# Mutating a nanobody against a tick MADF domain-containing protein

The target was a MADF domain-containing protein from the tick Rhipicephalus sanguineus, and the sequence used may represent a single domain. The binding site was largely helical and mixed charged with hydrophobic side chains.

Target sequence: MSNLEKHEFNERLIDEVEKESVIWDMTSRLYKSQQLKEVAWRRVATAMGSNVGEVKARWKNLRDSFRRVFKARHPVLQSGAGAEDSEVEDSVKSWIFYDRLLFLQDSIVGRP

Starting binder, a 118-residue nanobody: QVQLVESGGGLVQPGGSLRLSCAASGFTFSDYFMIWVRQAPGKGPEWIAYIYKSSSYIRDDSTKGRFTISRDNAKNTLYLQMTSLKPEDTALYYCARGVLKPGGKEYRGPGTQVTVSS

Predicted structure:
């Protein structure tokens, strides 16, 4: 997959996952339902022309990257050991998809 | 029915500036991944930048800081602002509409020529 095709795939994957609040919104009454989550993932996979395993793996990479950049930009909000270490390396990393994934920020702030 | 029409190219001296426009019709412009591509004489096509929703990206340091991509969804128009132009920027510049979904059709305009020469 070319570099541009990877960017396009990621932008579209973000669109499709954002539509499926059961996957990411911990405040949804449906968030606990594994069955509804699997149905949502199948819709995402179909929309992406891919399979559930691949879209879940790519999404995990995007979400993990967002968490890393978010924590680097907001060291005061972090809890746990990594926050103190991040202060020594204090630089906000630029990442193209960050603004597109801001809908996840409340799930990160609410984590212990 | 999809149409993409570029304008704003021309002959310009090194160090000059140009603003390219791409007028779009036949589709819901704001829904699509939009791309600028250039092709220099004797070379393959080279994508330069894309914009989608709040994401924009300029490829490579060679155009970094000199080129800016933007769009005006109310006017169905994509822009490429180019500054500090160099002879190596000489190319046919065209816009492309990215695919909405896998297997979708990509559309390109005929392009506008940019020539940077003294």
């Amino acid at each position: 997959m070319s570099n541009l095709e990877k960017h396009e795939f990621n932008e579209r994957l973000i669109d499709e996952v954002e539509k499926e609040s059961v996957i990411w919104d911990m405040t949804s009454r449906l968030y606990k339902s594994q069955q509804l989550k699997e149905v949502a993932w199948r819709r995402v996979a179909t929309a992406m022309g891919s399979n559930v395993g691949e879209v879940k793996a790519r999404w995990k990479n995007l979400r993990d990257s967002f968490r890393r950049v978010f924590k680097a930009r907001h060291p005061v909000l972090q809890s746990g050991a990594g926050a103190e270490d991040s202060e020594v390396e204090d630089s906000v990393k630029s990442w193209i998809f960050y603004d597109r994934l801001l809908f996840l920020q409340d799930s990160i702030v609410g984590r212990p | 029915q999809v149409q993409l029409v570029e304008s704003g190219g021309g002959l310009v001296q090194p160090g000059g500036s140009l603003r390219l426009s791409c007028a779009a019709s036949g589709f819901t412009f704001s829904d699509y991944f939009m791309i600028w591509v250039r092709q220099a004489p004797g070379k393959g096509p080279e994508w330069i930048a894309y914009i989608y929703k709040s994401s924009s990206y300029i490829r490579d340091d060679s155009t970094k800081g000199r080129f800016t991509i933007s769009r005006d969804n109310a006017k169905n128009t994509l822009y490429l602002q180019m500054t500090s132009l160099k002879p190596e920027d000489t190319a046919l510049y065209y816009c492309a509409r990215g695919v909405l979904k896998p297997g979708g059709k990509e559309y390109r305009g005929p392009g506008t020529q940019v020539t940077v020469s003294s």

All structures and binding outcomes came from computational prediction, and none was measured. Residues are numbered sequentially along each chain, without an antibody numbering scheme.

The starting model centred on target Leu4, His7, Glu8, Glu11, Arg12 and Asp15, with further contacts to target Met48, Ile96 and Arg100. The binder used its three variable loops (CDR1, CDR2 and CDR3) and framework residue Trp47. Each round mutated the best design so far, called the reference, and was judged against it.

## Round 1: Ser55Arg

Binder Ser55, in CDR2, hydrogen-bonded to target Glu11. For Ser55Arg, binding was expected to be weaker than the reference's, and the mutation was dropped. Arginine formed salt bridges with target Glu11 and Asp15 but lay against the like-charged Arg100. The binder shifted, and its Tyr52 lost a hydrogen bond to target Arg12. Bulk and repulsion may have outweighed the new charge pairs.

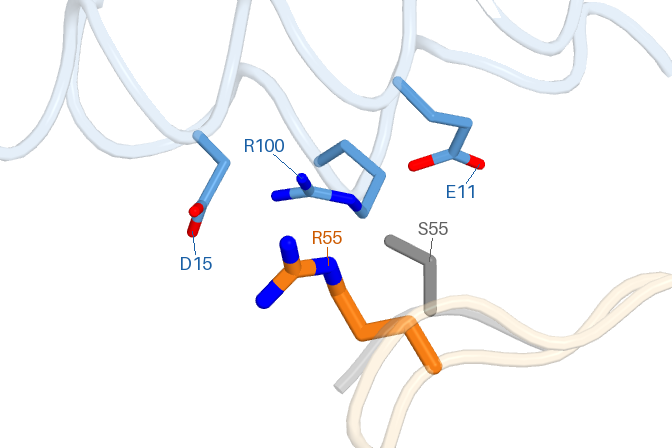
Ser55Arg, with the old side chain gray, the new one orange and target Glu11, Asp15 and Arg100 blue, and the old binder laid onto the new pose. Here and below, any dashes link polar atoms that lie close in one sampled model; the discussion ignores those that don't recur across predictions.

## Round 2: Phe33Arg + Tyr57Leu

Binder Phe33 (CDR1) rested against target Leu4, Glu8 and Glu11, while binder Tyr57 (CDR2) covered target His7 and Ile96. Given Phe33Arg + Tyr57Leu, the binder was predicted to bind far worse, and the pair was discarded. No reliable bound arrangement emerged. Losing aromatic packing was a plausible cause, though this round could not separate the two mutations.

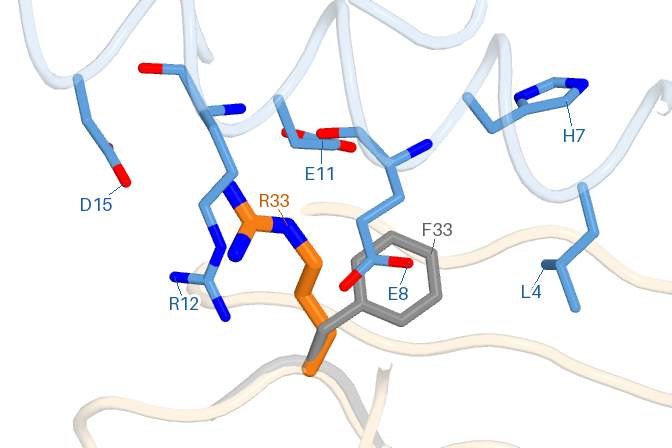
Phe33Arg, overlaid on the earlier pose, near target Leu4, Glu8 and Glu11.

## Round 3: Ser54Asp

Binder Ser54, in CDR2, only grazed target Asp99 and Arg100. The prediction for Ser54Asp was much poorer binding, so serine stayed. The variant could not be placed with confidence. Repulsion from target Asp99 was possible, but the faint original contacts did not explain so large a loss.

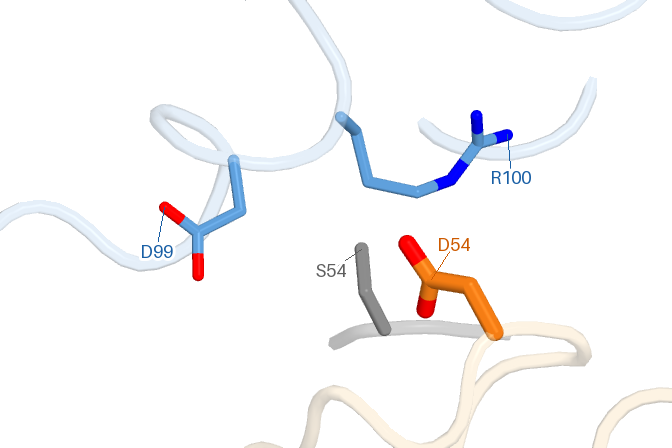
Ser54Asp, overlaid on the earlier pose, beside target Asp99 and Arg100.

## Round 4: Asp31Asn

Binder Asp31, in CDR1, made a backbone hydrogen bond with target Arg12. Under Asp31Asn, the modelled strength of interaction was essentially unaffected, and the reference stood. Asparagine had no persistent contact, and binder Tyr52 also let go of target Arg12, suggesting that these links contributed little.

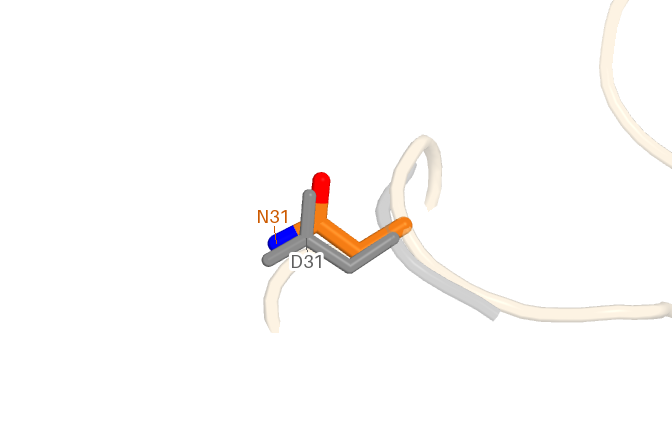
Asp31Asn, with no target residue close enough to draw.

## Round 5: Ile35Tyr + Tyr57Gly

Binder Ile35 (CDR1) touched target Leu4, and binder Tyr57 lay on target His7 and Ile96. For Ile35Tyr + Tyr57Gly, expected binding was far weaker than the reference's, and neither mutation was kept. The model gave no dependable complex. Tyrosine may have crowded target Leu4, or glycine may have left a gap and loosened CDR2.

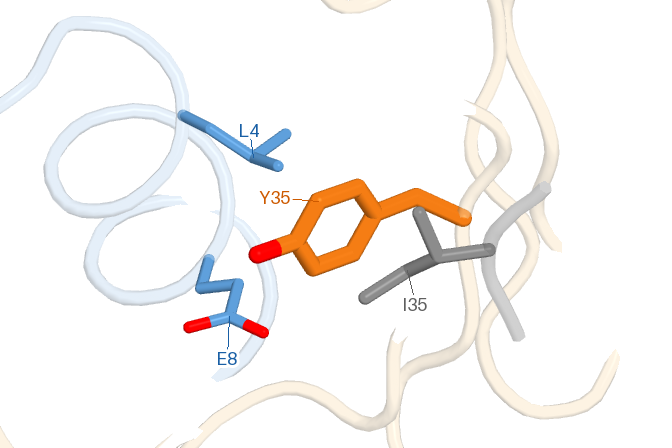
Ile35Tyr with target Leu4 and Glu8.

## Round 6: Phe33Arg

Phe33Arg alone replaced the binder ring that met target Leu4, Glu8 and Glu11. With this mutation, the binder was predicted to bind far worse, and phenylalanine remained. Its position on the target became uncertain, so this change was sufficient for a loss like that in round 2. Despite the nearby glutamates, the site appeared to need nonpolar packing more than an opposite charge.

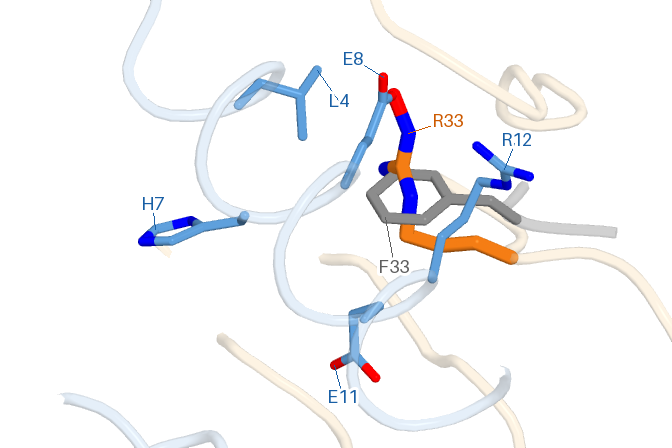
Phe33Arg among target Leu4, His7, Glu8, Glu11 and Arg12.

## Round 7: Phe33Tyr

Phe33Tyr added a hydroxyl to the same binder ring, beside target Leu4, Glu8 and Glu11. The computed result was much worse binding, and the variant was set aside. No trustworthy placement was found. The hydroxyl may have lacked room, or been buried without a hydrogen-bond partner.

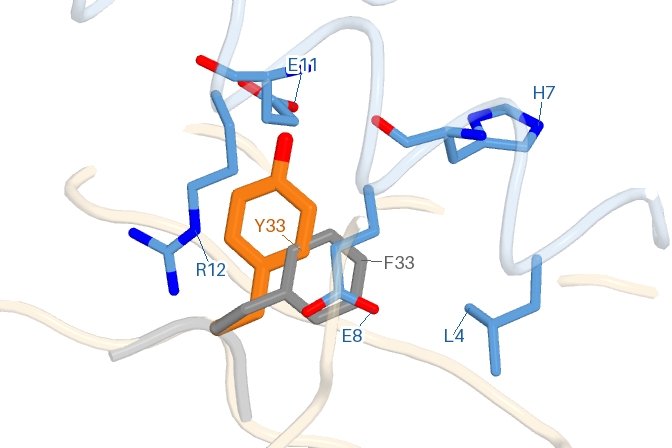
Phe33Tyr, overlaid on the earlier pose, near target Leu4, Glu8 and Glu11.

## Round 8: Tyr57Arg

Binder Tyr57 leaned on target His7 and Ile96. Under Tyr57Arg, interaction was predicted to be strongly disfavoured, and tyrosine was retained. The variant had no well-defined binding mode. A flexible, charged side chain was probably a poor substitute for a broad ring against histidine and isoleucine.

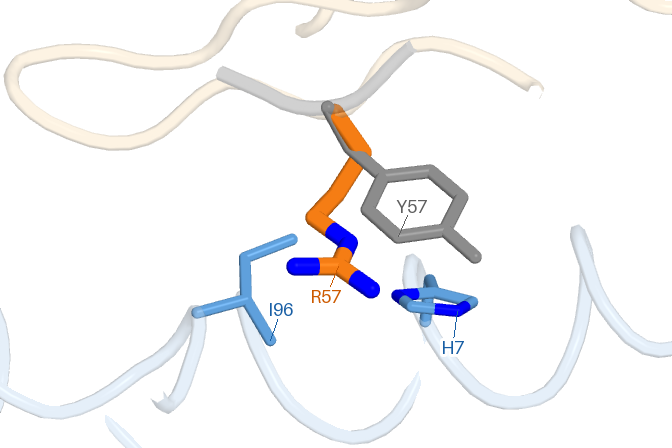
Tyr57Arg, overlaid on the earlier pose, with target His7 and Ile96.

## Round 9: Ser56Arg + Lys101Arg

Binder Ser56 (CDR2) brushed target Ile96, and binder Lys101 (CDR3) just reached target Ala47. For Ser56Arg + Lys101Arg, binding was expected to be stronger, and this variant became the reference.

Both arginines stayed peripheral, Arg56 by target Ile96 and Arg101 now by target Arg12. Binder Leu100, however, gained packing against target Glu8 and a backbone hydrogen bond with Arg12. Binder Tyr50 lost its hydrogen bond to target His7, and binder Tyr52 lost contact with target Arg12. A better-seated CDR3 may explain the gain, but neither mutation could be credited individually.

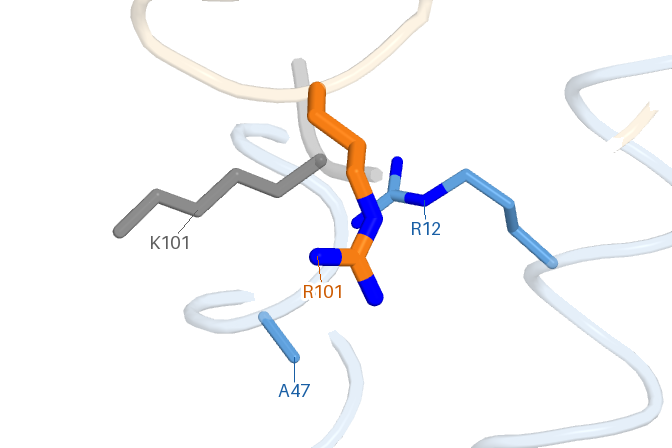
Lys101Arg with target Arg12 and Ala47.

## Round 10: Ser55Thr

In the new reference, binder Ser55 hydrogen-bonded to target Glu11 and the backbone of Ile96. Given Ser55Thr, the binder was predicted to bind about as well, and serine stayed. Threonine kept the Glu11 bond and packed against both residues without the backbone bond, while binder Tyr50 regained its bond to target His7. Either small hydroxyl side chain seemed adequate.

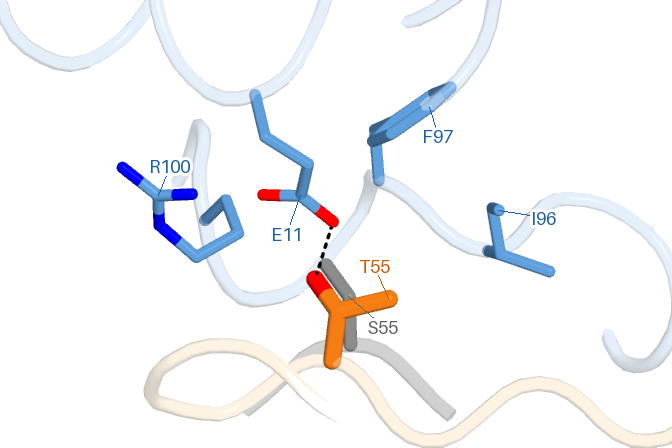
Ser55Thr with target Glu11, Ile96, Phe97 and Arg100.

## Round 11: Gly98Asn

Binder Gly98, in CDR3, made only marginal contact with target Glu8. The prediction for Gly98Asn was little change in binding, and it was not adopted. Asparagine hydrogen-bonded to target Glu8, while binder Tyr50 came away from target Leu4. The new bond may have only repaid the cost of displacing water.

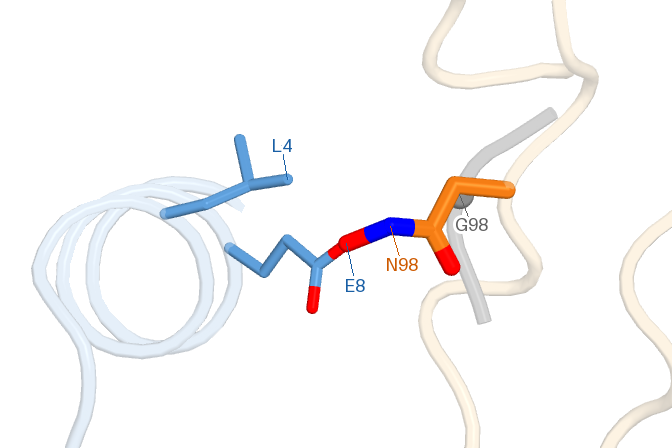
Gly98Asn with target Leu4 and Glu8.

## Round 12: Phe33Asp

Binder Phe33 still sat against target Leu4, Glu8 and Glu11. Under Phe33Asp, the modelled interaction was heavily disfavoured, and the reference stood. No convincing complex formed in the model. Aspartate removed nonpolar surface and would have brought negative charge near the glutamates, both probably costly.

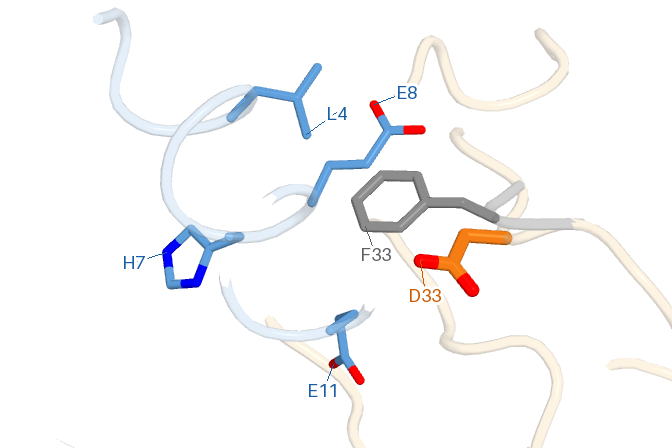
Phe33Asp, overlaid on the earlier pose, near target Leu4, His7, Glu8 and Glu11.

## Round 13: Phe33Met

Phe33Met exchanged the binder ring touching target Leu4, Glu8 and Glu11 for a flexible, nonpolar chain. Binding was expected to be stronger than the reference's, and the mutation was carried forward.

Methionine packed against target Glu8 and Glu11 but not Leu4. Binder Tyr50 also left Leu4 and recovered its hydrogen bond to target His7, while binder Ser55 lost its bond to the target Ile96 backbone. Methionine may have fitted the glutamates' carbon stems better than a rigid ring, without the polar groups of arginine, tyrosine or aspartate.

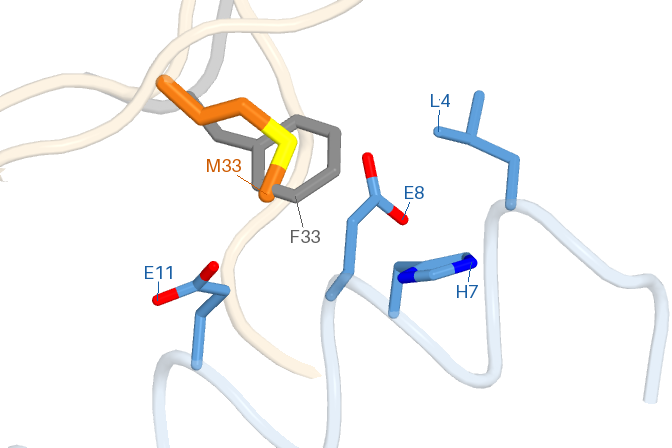
Phe33Met with target Leu4, His7, Glu8 and Glu11.

## Round 14: Glu106Leu

Binder Glu106, in CDR3, had no lasting contact with the target. With Glu106Leu, the binder was predicted to bind much as before, and glutamate remained. Leucine made no stable contact either, so the position probably lay outside the interface.

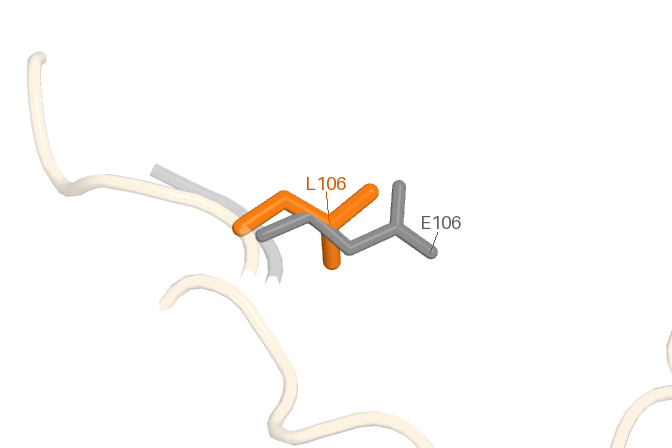
Glu106Leu, with no target residue near enough to show.

## Round 15: Ser55His + Gly98Tyr

Binder Ser55 hydrogen-bonded to target Glu11 and rested on Ile96, while binder Gly98 skimmed target Glu8. The computed result for Ser55His + Gly98Tyr was far worse binding, and both were discarded. The binder moved, placing its His55 on target Leu4 and its Tyr98 on target Ile96. Binder Trp47 lost packing with target Asn3, as did binder Tyr52 with target Asp15 and Arg100. One or both rings were probably too bulky for the original arrangement.

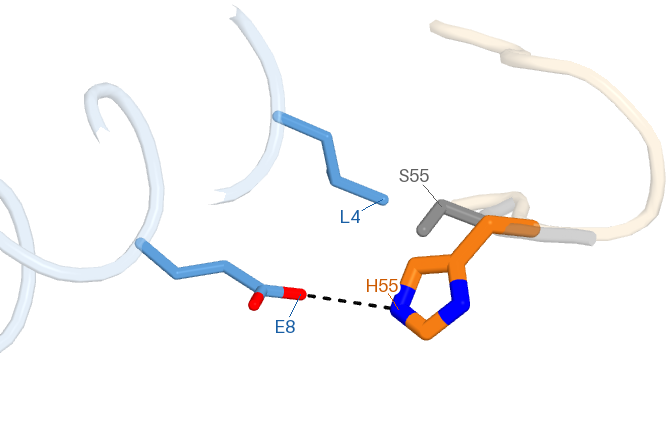
Ser55His with target Leu4 and Glu8, the old binder laid onto the new pose.

## Round 16: Val99Phe

In the reference, binder Val99 (CDR3) made a backbone hydrogen bond with target Glu8. Under Val99Phe, interaction was predicted to be favoured, and the mutation was kept. Phenylalanine preserved that bond and added packing against target Glu8, Glu11 and Arg12. The ring probably covered nonpolar portions of these charged side chains that valine could not reach.

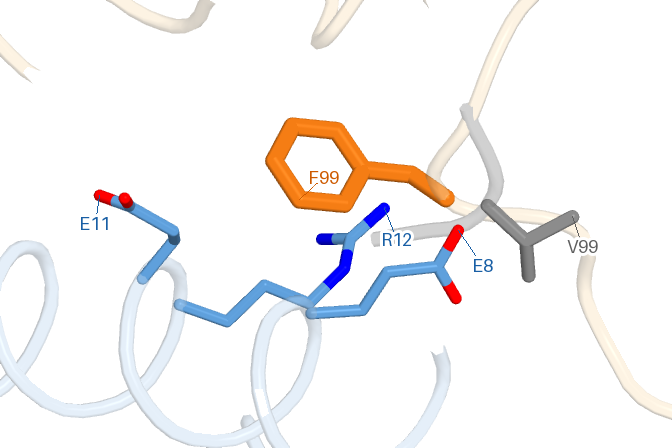
Val99Phe with target Glu8, Glu11 and Arg12.

## Phe33Met + Ser56Arg + Val99Phe + Lys101Arg

The best design combined these four mutations. It was predicted to bind far better than the starting nanobody, and its interface was modelled with confidence.

Final sequence: QVQLVESGGGLVQPGGSLRLSCAASGFTFSDYMMIWVRQAPGKGPEWIAYIYKSSRYIRDDSTKGRFTISRDNAKNTLYLQMTSLKPEDTALYYCARGFLRPGGKEYRGPGTQVTVSS

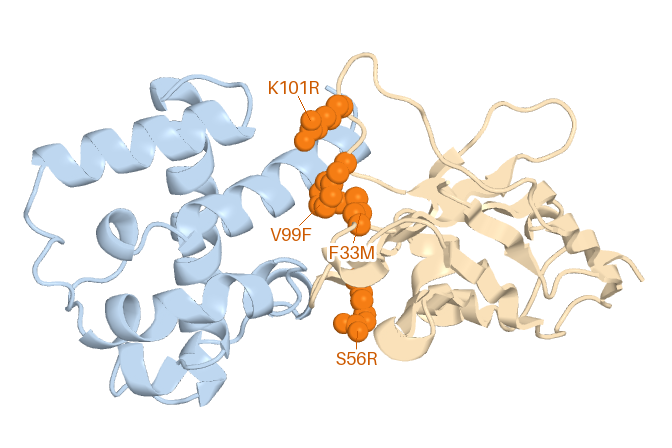
The whole final complex, with the target pale blue, the binder pale orange and side chains that differ from the start as orange spheres.

## What the target wants from a binder

The predictions favoured nonpolar packing against a charged helix: methionine at binder position 33 and phenylalanine at 99, both against target Glu8 and Glu11. Binder Ile35 and Trp47 covered target Leu4, and the ring of binder Tyr57 covered target His7 and Ile96.

CDR2 supplied most polar contacts. Binder Tyr50 hydrogen-bonded to target His7 and Glu11, while binder Tyr52 and Lys53 engaged target Asp15 through a hydrogen bond and a salt bridge, although these three were never varied. Binder position 55 suited a small hydroxyl side chain directed at target Glu11. Arginines at binder positions 56 and 101 were favoured as a pair.

The predictions argued against charged residues or tyrosine at binder position 33, aspartate at 54, and arginine at 55 or 57. They also disfavoured rings at 55 and 98 together, and tyrosine at 35 combined with glycine at 57. New salt bridges or hydrogen bonds did not ensure better predicted binding, and the single mutations that helped were nonpolar side chains that fitted the existing pose.